The starting design was an 83-residue helical minibinder, modelled with its first and fourth helices lying against the strands and neighbouring loops of an Arm DNA-binding domain-containing protein from Vibrio metschnikovii.

Target sequence: MIMSTLLTVQEIQKQKLREYDYYIWDSTRTRGTGRLGCKISRSGSKIFYFKYFFKGKVRFLKVGRFESMTLAEARASSD

Starting design: SASPREVLRRFLRVAAAFRRPLARALRNAPRFRRLVRRLIRIIRNGEELTEEQQRALVNAAPSPTIREFAETAVFNVALAQQD

This is the structural model for those sequences.
Amino acid sequence: MIMSTLLTVQEIQKQKLREYDYYIWDSTRTRGTGRLGCKISRSGSKIFYFKYFFKGKVRFLKVGRFESMTLAEARASSD
Amino acid sequence: SASPREVLRRFLRVAAAFRRPLARALRNAPRFRRLVRRLIRIIRNGEELTEEQQRALVNAAPSPTIREFAETAVFNVALAQQD
Repeated sequence: MIMSTLLTVQEIQKQKLREYDYYIWDSTRTRGTGRLGCKISRSGSKIFYFKYFFKGKVRFLKVGRFESMTLAEARASSD
Repeated sequence: SASPREVLRRFLRVAAAFRRPLARALRNAPRFRRLVRRLIRIIRNGEELTEEQQRALVNAAPSPTIREFAETAVFNVALAQQD
């Protein structure tokens, strides 16, 4: 499932596990050609991804684990 | 990147979570059904899913619930193919 919302630590922490991997994307920001988001896996892992556009295709760059970096660090990596 | 079989498995896991509304959509929305079949064929052939193919499926979804399925499924497929 794709959900657009203001990406905050609280919003990420409140996410419940599902039977499939799903993603929350920062709905209030587009930075250059991309957007930061967080994947919530079935196992409970939370990974920051940067979704961007390249040569007519949508691409995803793994930024880091939610537990290993701050949201501010994740945003800085995607700028 | 994941093999075509693993990519298909991830798609089918999403499909299973939407089983009943998806079954209704596949019966009642011929364009959506054709695009789902095309997506499965693309996955089995090991072809990279294009942005146009992703958008076509999402836009053909006959209801908000099926749009959610389509968006989730194409994201899982696209990430698996490049990851």

Every structure and binding effect described here was computed, and none was measured.

Helix 4 ran across the target's strands, with binder F75 on target Y23, W25 and F60, and binder L79 a turn further along. The target's loop residue Y20 lay among binder V14, A17, F18 and T72, while binder E48 formed salt bridges with target K57 and R59. Each mutation was made on the best design so far, the template.

The first trial was L79E, in helix 4, where the leucine had rested against target Y23, K39, Y49 and F60. As far as binding went, the mutation was predicted to be beneficial, and it entered the template. The glutamate still touched K39, Y49 and F60, but added a salt bridge to K39 and hydrogen bonds to both tyrosines. A site ringed by an amine and hydroxyls probably suited a carboxylate better than a hydrocarbon. Nearby, binder R10 gained a salt bridge to target D21, and binder F75 reached target K51.

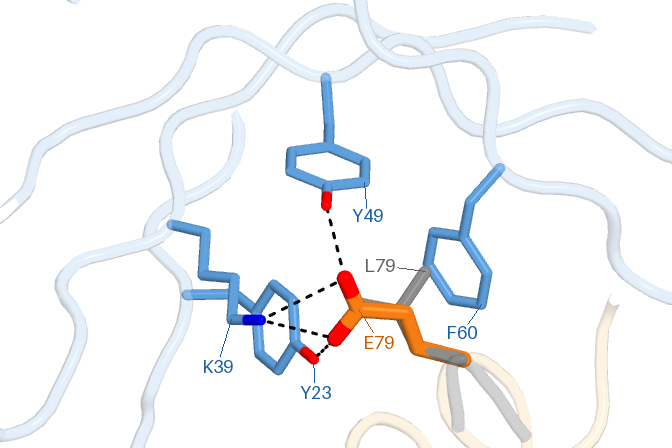
L79E, with the old side chain in gray, the new one in orange, and target Y23, K39, Y49 and F60 in blue. Only one of the repeated predictions is pictured each time, with dashes for its possible hydrogen bonds; some don't hold up in repeat predictions, and the text doesn't count them.

R55Q changed a helix 3 arginine that had no lasting contact with the target. With it, the target was expected to be held about equally tightly, so the template stayed as it was. The glutamine made no lasting contact either, which probably explained the indifference.

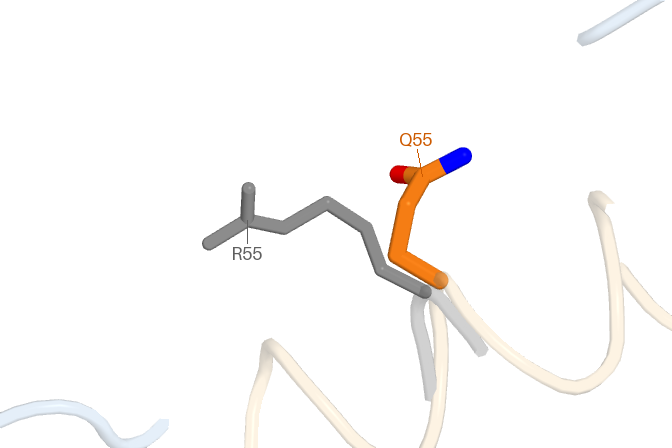
R55Q, with no target residue near enough to be drawn.

R10H replaced the helix 1 arginine that now paired with target D21, close to the like charge of target K39. The predicted outcome was a large loss of binding, and the arginine stayed. Histidine did not engage the target, although binder N76 settled against D21. The salt bridge was apparently worth more than any relief from repulsion by K39.

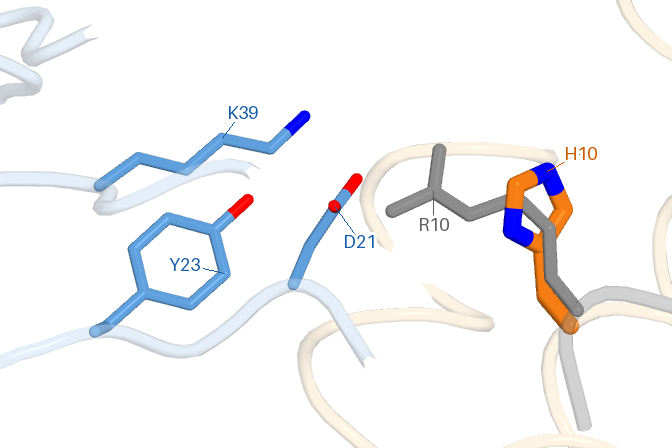
R10H beside target D21, Y23 and K39.

V14W put a tryptophan in helix 1 where valine had touched target Y20. For binding, it was computed to be highly detrimental, and it was set aside. The variant could not be placed on the target with confidence, so its contacts were unknown. The indole may have been too large for the space beside Y20.

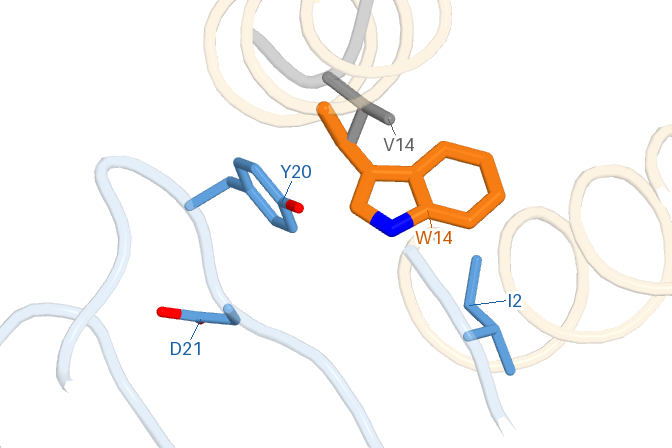
V14W with target I2, Y20 and D21.

R10V returned to the binder arginine paired with target D21, this time with a small hydrophobic side chain. The target was predicted to be held far more weakly, and the template was unchanged. Like histidine, valine found no steady partner; binder N76 again leaned on D21, and binder R13 lost touch with target E19. Both substitutions suggested that this position needed a long, positively charged side chain to reach D21.

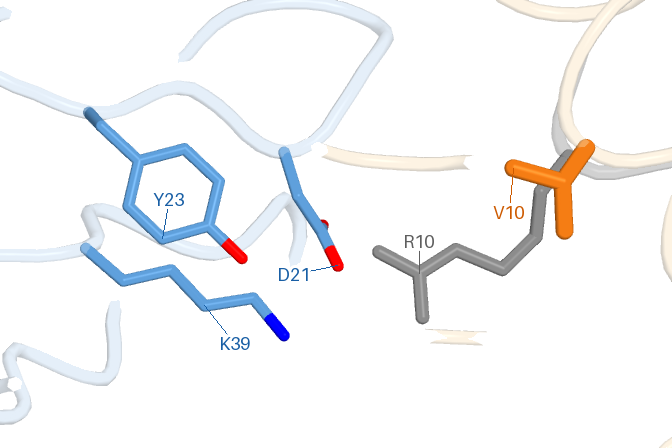
R10V beside target D21, Y23 and K39.

R13Q altered a helix 1 arginine that lay along target E19, Y20 and R42, despite sharing a charge with R42. The modelled result was a steep loss of binding, so it was not kept. Glutamine touched only R42, and binder V14 came away from Y20. The arginine's reach across these loops seemed to outweigh the cost of the neighbouring positive charge.

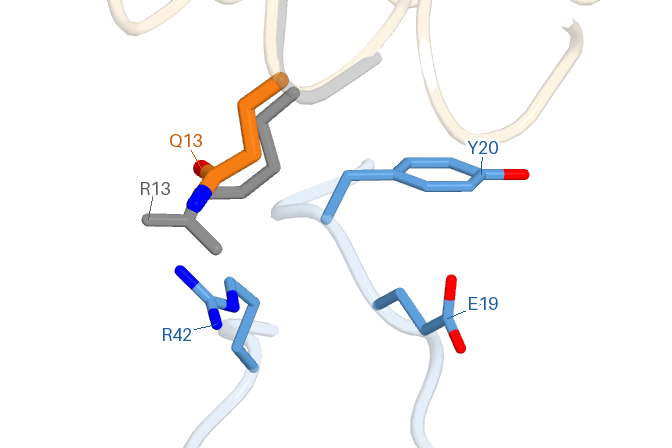
R13Q with target E19, Y20 and R42.

E68K reversed the charge of a helix 4 glutamate that, in the template, touched target M3 and formed a salt bridge with target R18. In terms of predicted binding it was neutral, and the glutamate remained. The lysine kept neither contact. That salt bridge presumably contributed little, as is common for ion pairs open to water.

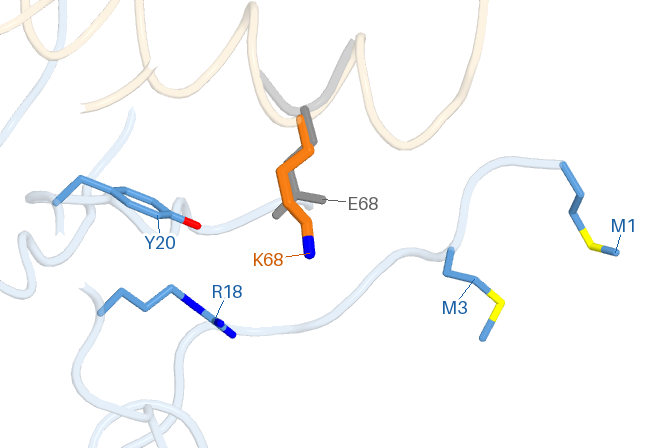
E68K with target M1, M3, R18 and Y20.

Q54Y introduced an aromatic ring in helix 3, where glutamine had leaned on target V58. Had it been adopted, the target would have been held much more weakly, by the prediction. The tyrosine lay on target F53 instead; binder Q82 gained a hydrogen bond to the V58 backbone, and binder R13 lost target E19. The ring may have nudged the whole binder, but these contacts did not readily explain so large an effect.

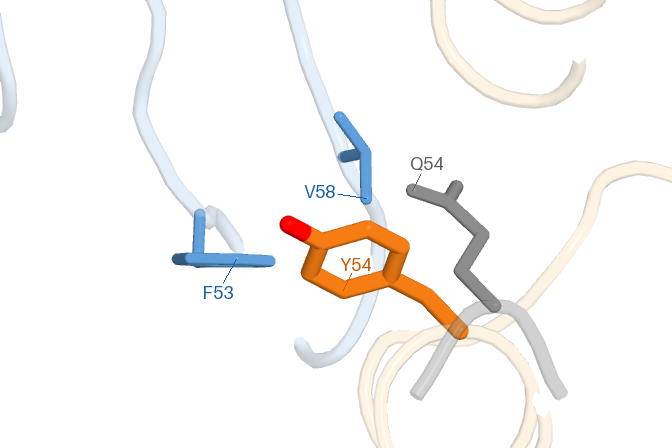
Q54Y beside target F53 and V58.

F75K placed a lysine in helix 4 where phenylalanine had sat among target Y23, W25, K51 and F60. The computed outcome was a severe loss of binding, and the mutation was dropped. No reliable arrangement of the complex emerged. Giving up the ring while bringing a positive charge next to K51 was a plausible cause.

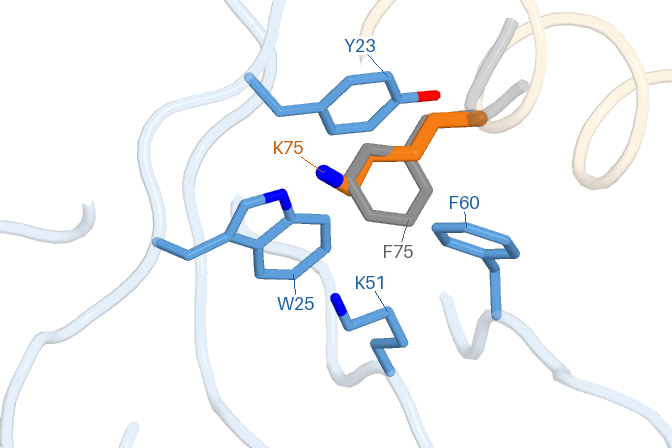
F75K among target Y23, W25, K51 and F60.

N76E changed the adjacent binder asparagine, which hydrogen-bonded to the backbone of target D21. Where binding was concerned, it was predicted to be very harmful, and the template kept N76. Here too the binder's placement was uncertain. Glutamate is longer, cannot donate a hydrogen bond through its side chain, and would bring negative charge near D21, any of which might have mattered.

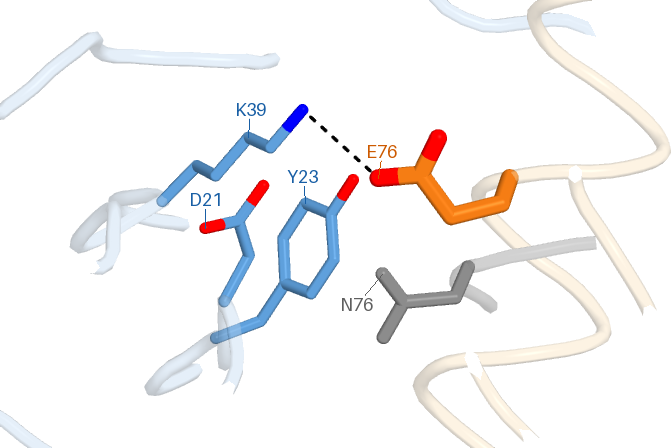
N76E with target D21, Y23 and K39.

Q82T shortened a helix 4 glutamine that lay against target R59 and F60 and hydrogen-bonded to the F60 backbone. With this mutation the target was expected to be held more weakly, and the template was left alone. Threonine still touched F60 but lost R59 and the hydrogen bond. The missing bond was the likely cost, and a new one from binder R10 to target Y23 apparently did not make up for it.

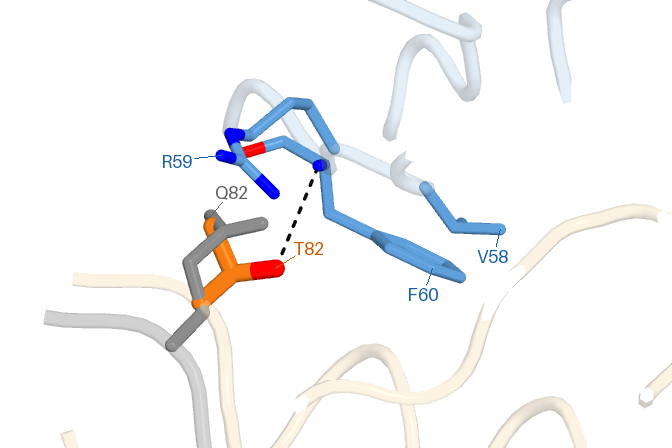
Q82T beside target V58, R59 and F60.

A17G removed a helix 1 methyl group that had rested on target Y20. The predicted outcome was a gain in binding, and this variant became the template. Glycine only grazed Y20 and no new contact appeared, so the contacts did not explain the gain. The tyrosine may have benefited from a little more room, although glycine usually costs a helix some stability.

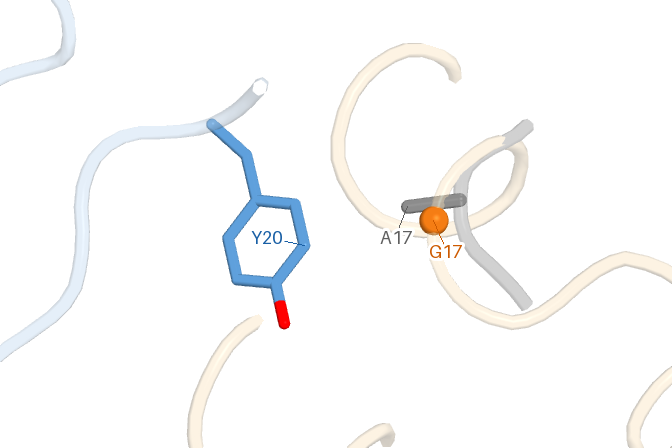
A17G next to target Y20.

F75D put an aspartate in place of the binder phenylalanine that contacted target Y23, W25, K51 and F60. For binding, it was computed to be beneficial, and it was carried forward. The aspartate stayed against all three aromatic residues, accepted a hydrogen bond from W25 and formed a salt bridge with K51. Binder A78 also came onto target V58, and binder Q82 bonded to that residue's backbone. Taken with F75K, this suggested that the sign of the charge mattered: aromatic as the site looked, its indole NH and lysine offered partners for an acid.

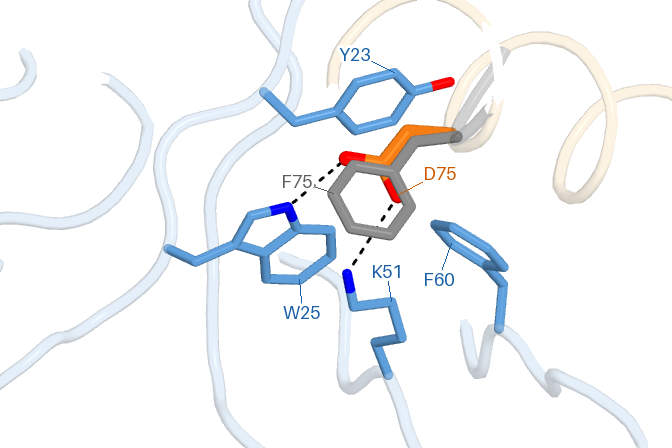
F75D among target Y23, W25, K51 and F60.

A29S added a hydroxyl to a binder loop residue with no persistent target contact. The modelled grip on the target was about as tight as before, and the alanine was retained. Serine found no partner either. Binder T50 lost contact with target K57 and binder Q82 lost its bond to the target V58 backbone, which hinted that neither interaction carried much weight.

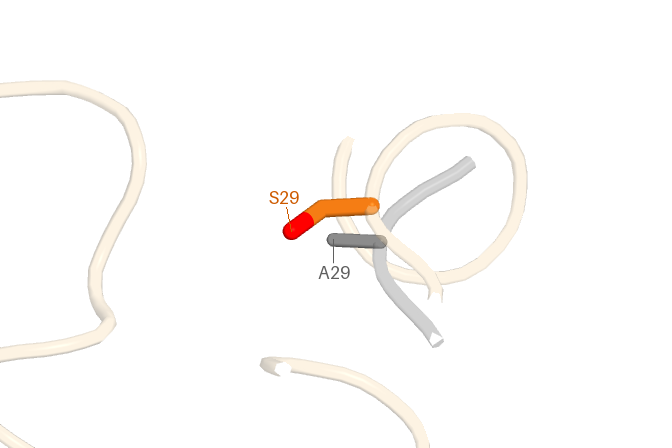
A29S, with no target residue close enough to show.

Q82T was then tried on the template containing G17 and D75, where the glutamine touched target R59 and hydrogen-bonded to the backbones of target V58 and F60. The predicted result was a gain in binding, and the mutation joined the template. This time threonine both lay against F60 and kept the hydrogen bond to its backbone. The intervening mutations may have seated helix 4 so that a shorter side chain could make that bond. F75D, on the same helix, was the more obvious candidate, but no variant separated its influence from that of A17G.

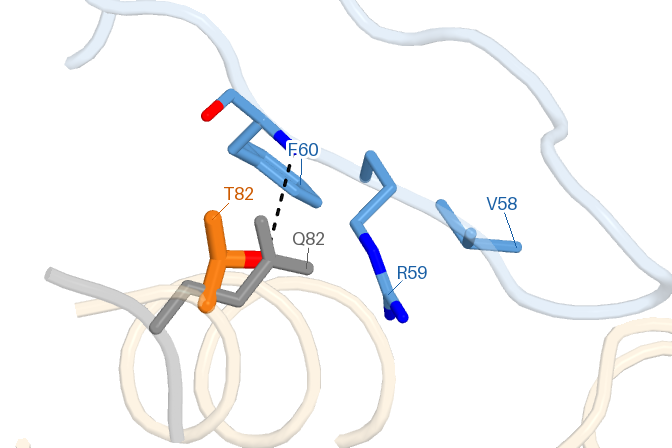
Q82T with target V58, R59 and F60.

E71Q removed the charge from a helix 4 glutamate that touched target M1 and hydrogen-bonded to the backbone of target I2. As far as predicted binding went, it was neutral, and it was not taken up. Glutamine merely brushed target I2 and K51, so the hold on the target's N-terminus was probably of little value.

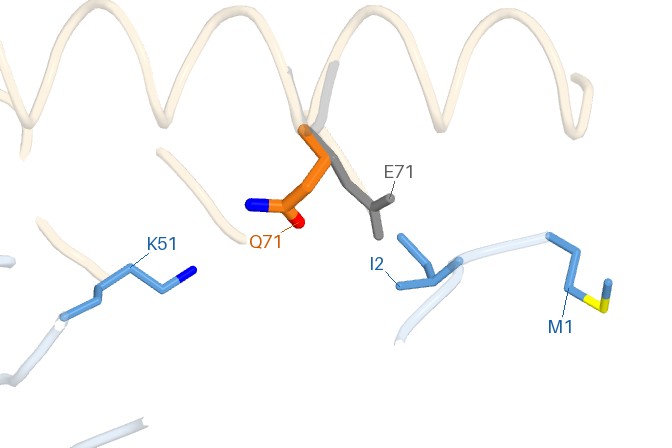
E71Q with target M1, I2 and K51.

V14W was revisited with glycine now at binder position 17, again replacing the valine against target Y20. The target was predicted to be held far more weakly, and valine stayed. Once more there was no trustworthy placement of the binder. Whatever room G17 had opened was seemingly not enough for a tryptophan.

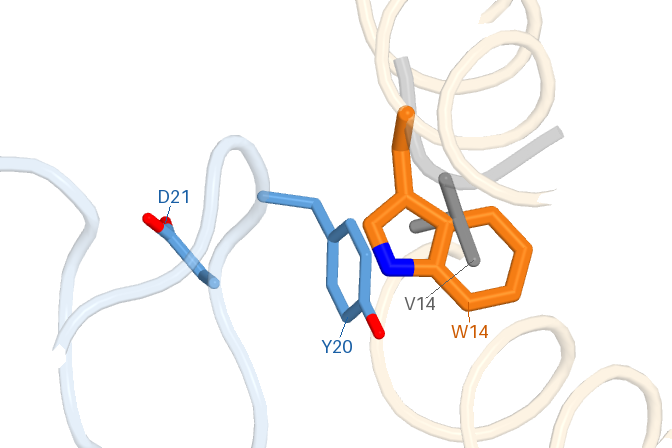
V14W laid onto the earlier design's pose, with target Y20 and D21.

The best design overall carried A17G, F75D, L79E and Q82T. It was predicted to bind far better than the starting design, and its interface was modelled with confidence.

Final design: SASPREVLRRFLRVAAGFRRPLARALRNAPRFRRLVRRLIRIIRNGEELTEEQQRALVNAAPSPTIREFAETAVDNVAEAQTD

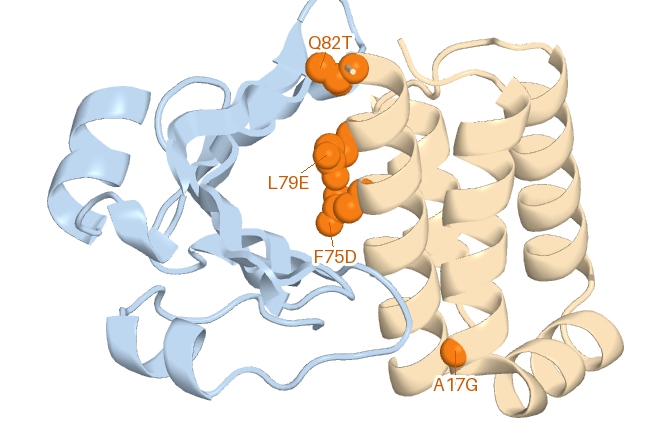
The whole final complex, with the target in pale blue, the binder in pale orange and the side chains that differ from the start as orange spheres.

Against this target, the predictions favored acidic side chains where helix 4 crossed the aromatic residues and lysines of the strands: aspartate at binder position 75 for target W25 and K51, and glutamate at 79 for target Y23, K39 and Y49. They also favored neutral polar residues able to bond to the target's backbone, with asparagine at 76 for D21 and threonine at 82 for F60, the latter only once G17 and D75 were present. On helix 1 they favored arginine at 10 for target D21, arginine at 13 across target E19, Y20 and R42, and small residues at 14 and 17 around Y20. On helix 3, glutamine at 54 was preferred to tyrosine.

The changes tried at binder positions 29, 55, 68 and 71 made little predicted difference. The things to avoid, by these predictions, were great bulk at 14, a positive charge at 75, glutamate at 76, and the loss of the arginine at either 10 or 13.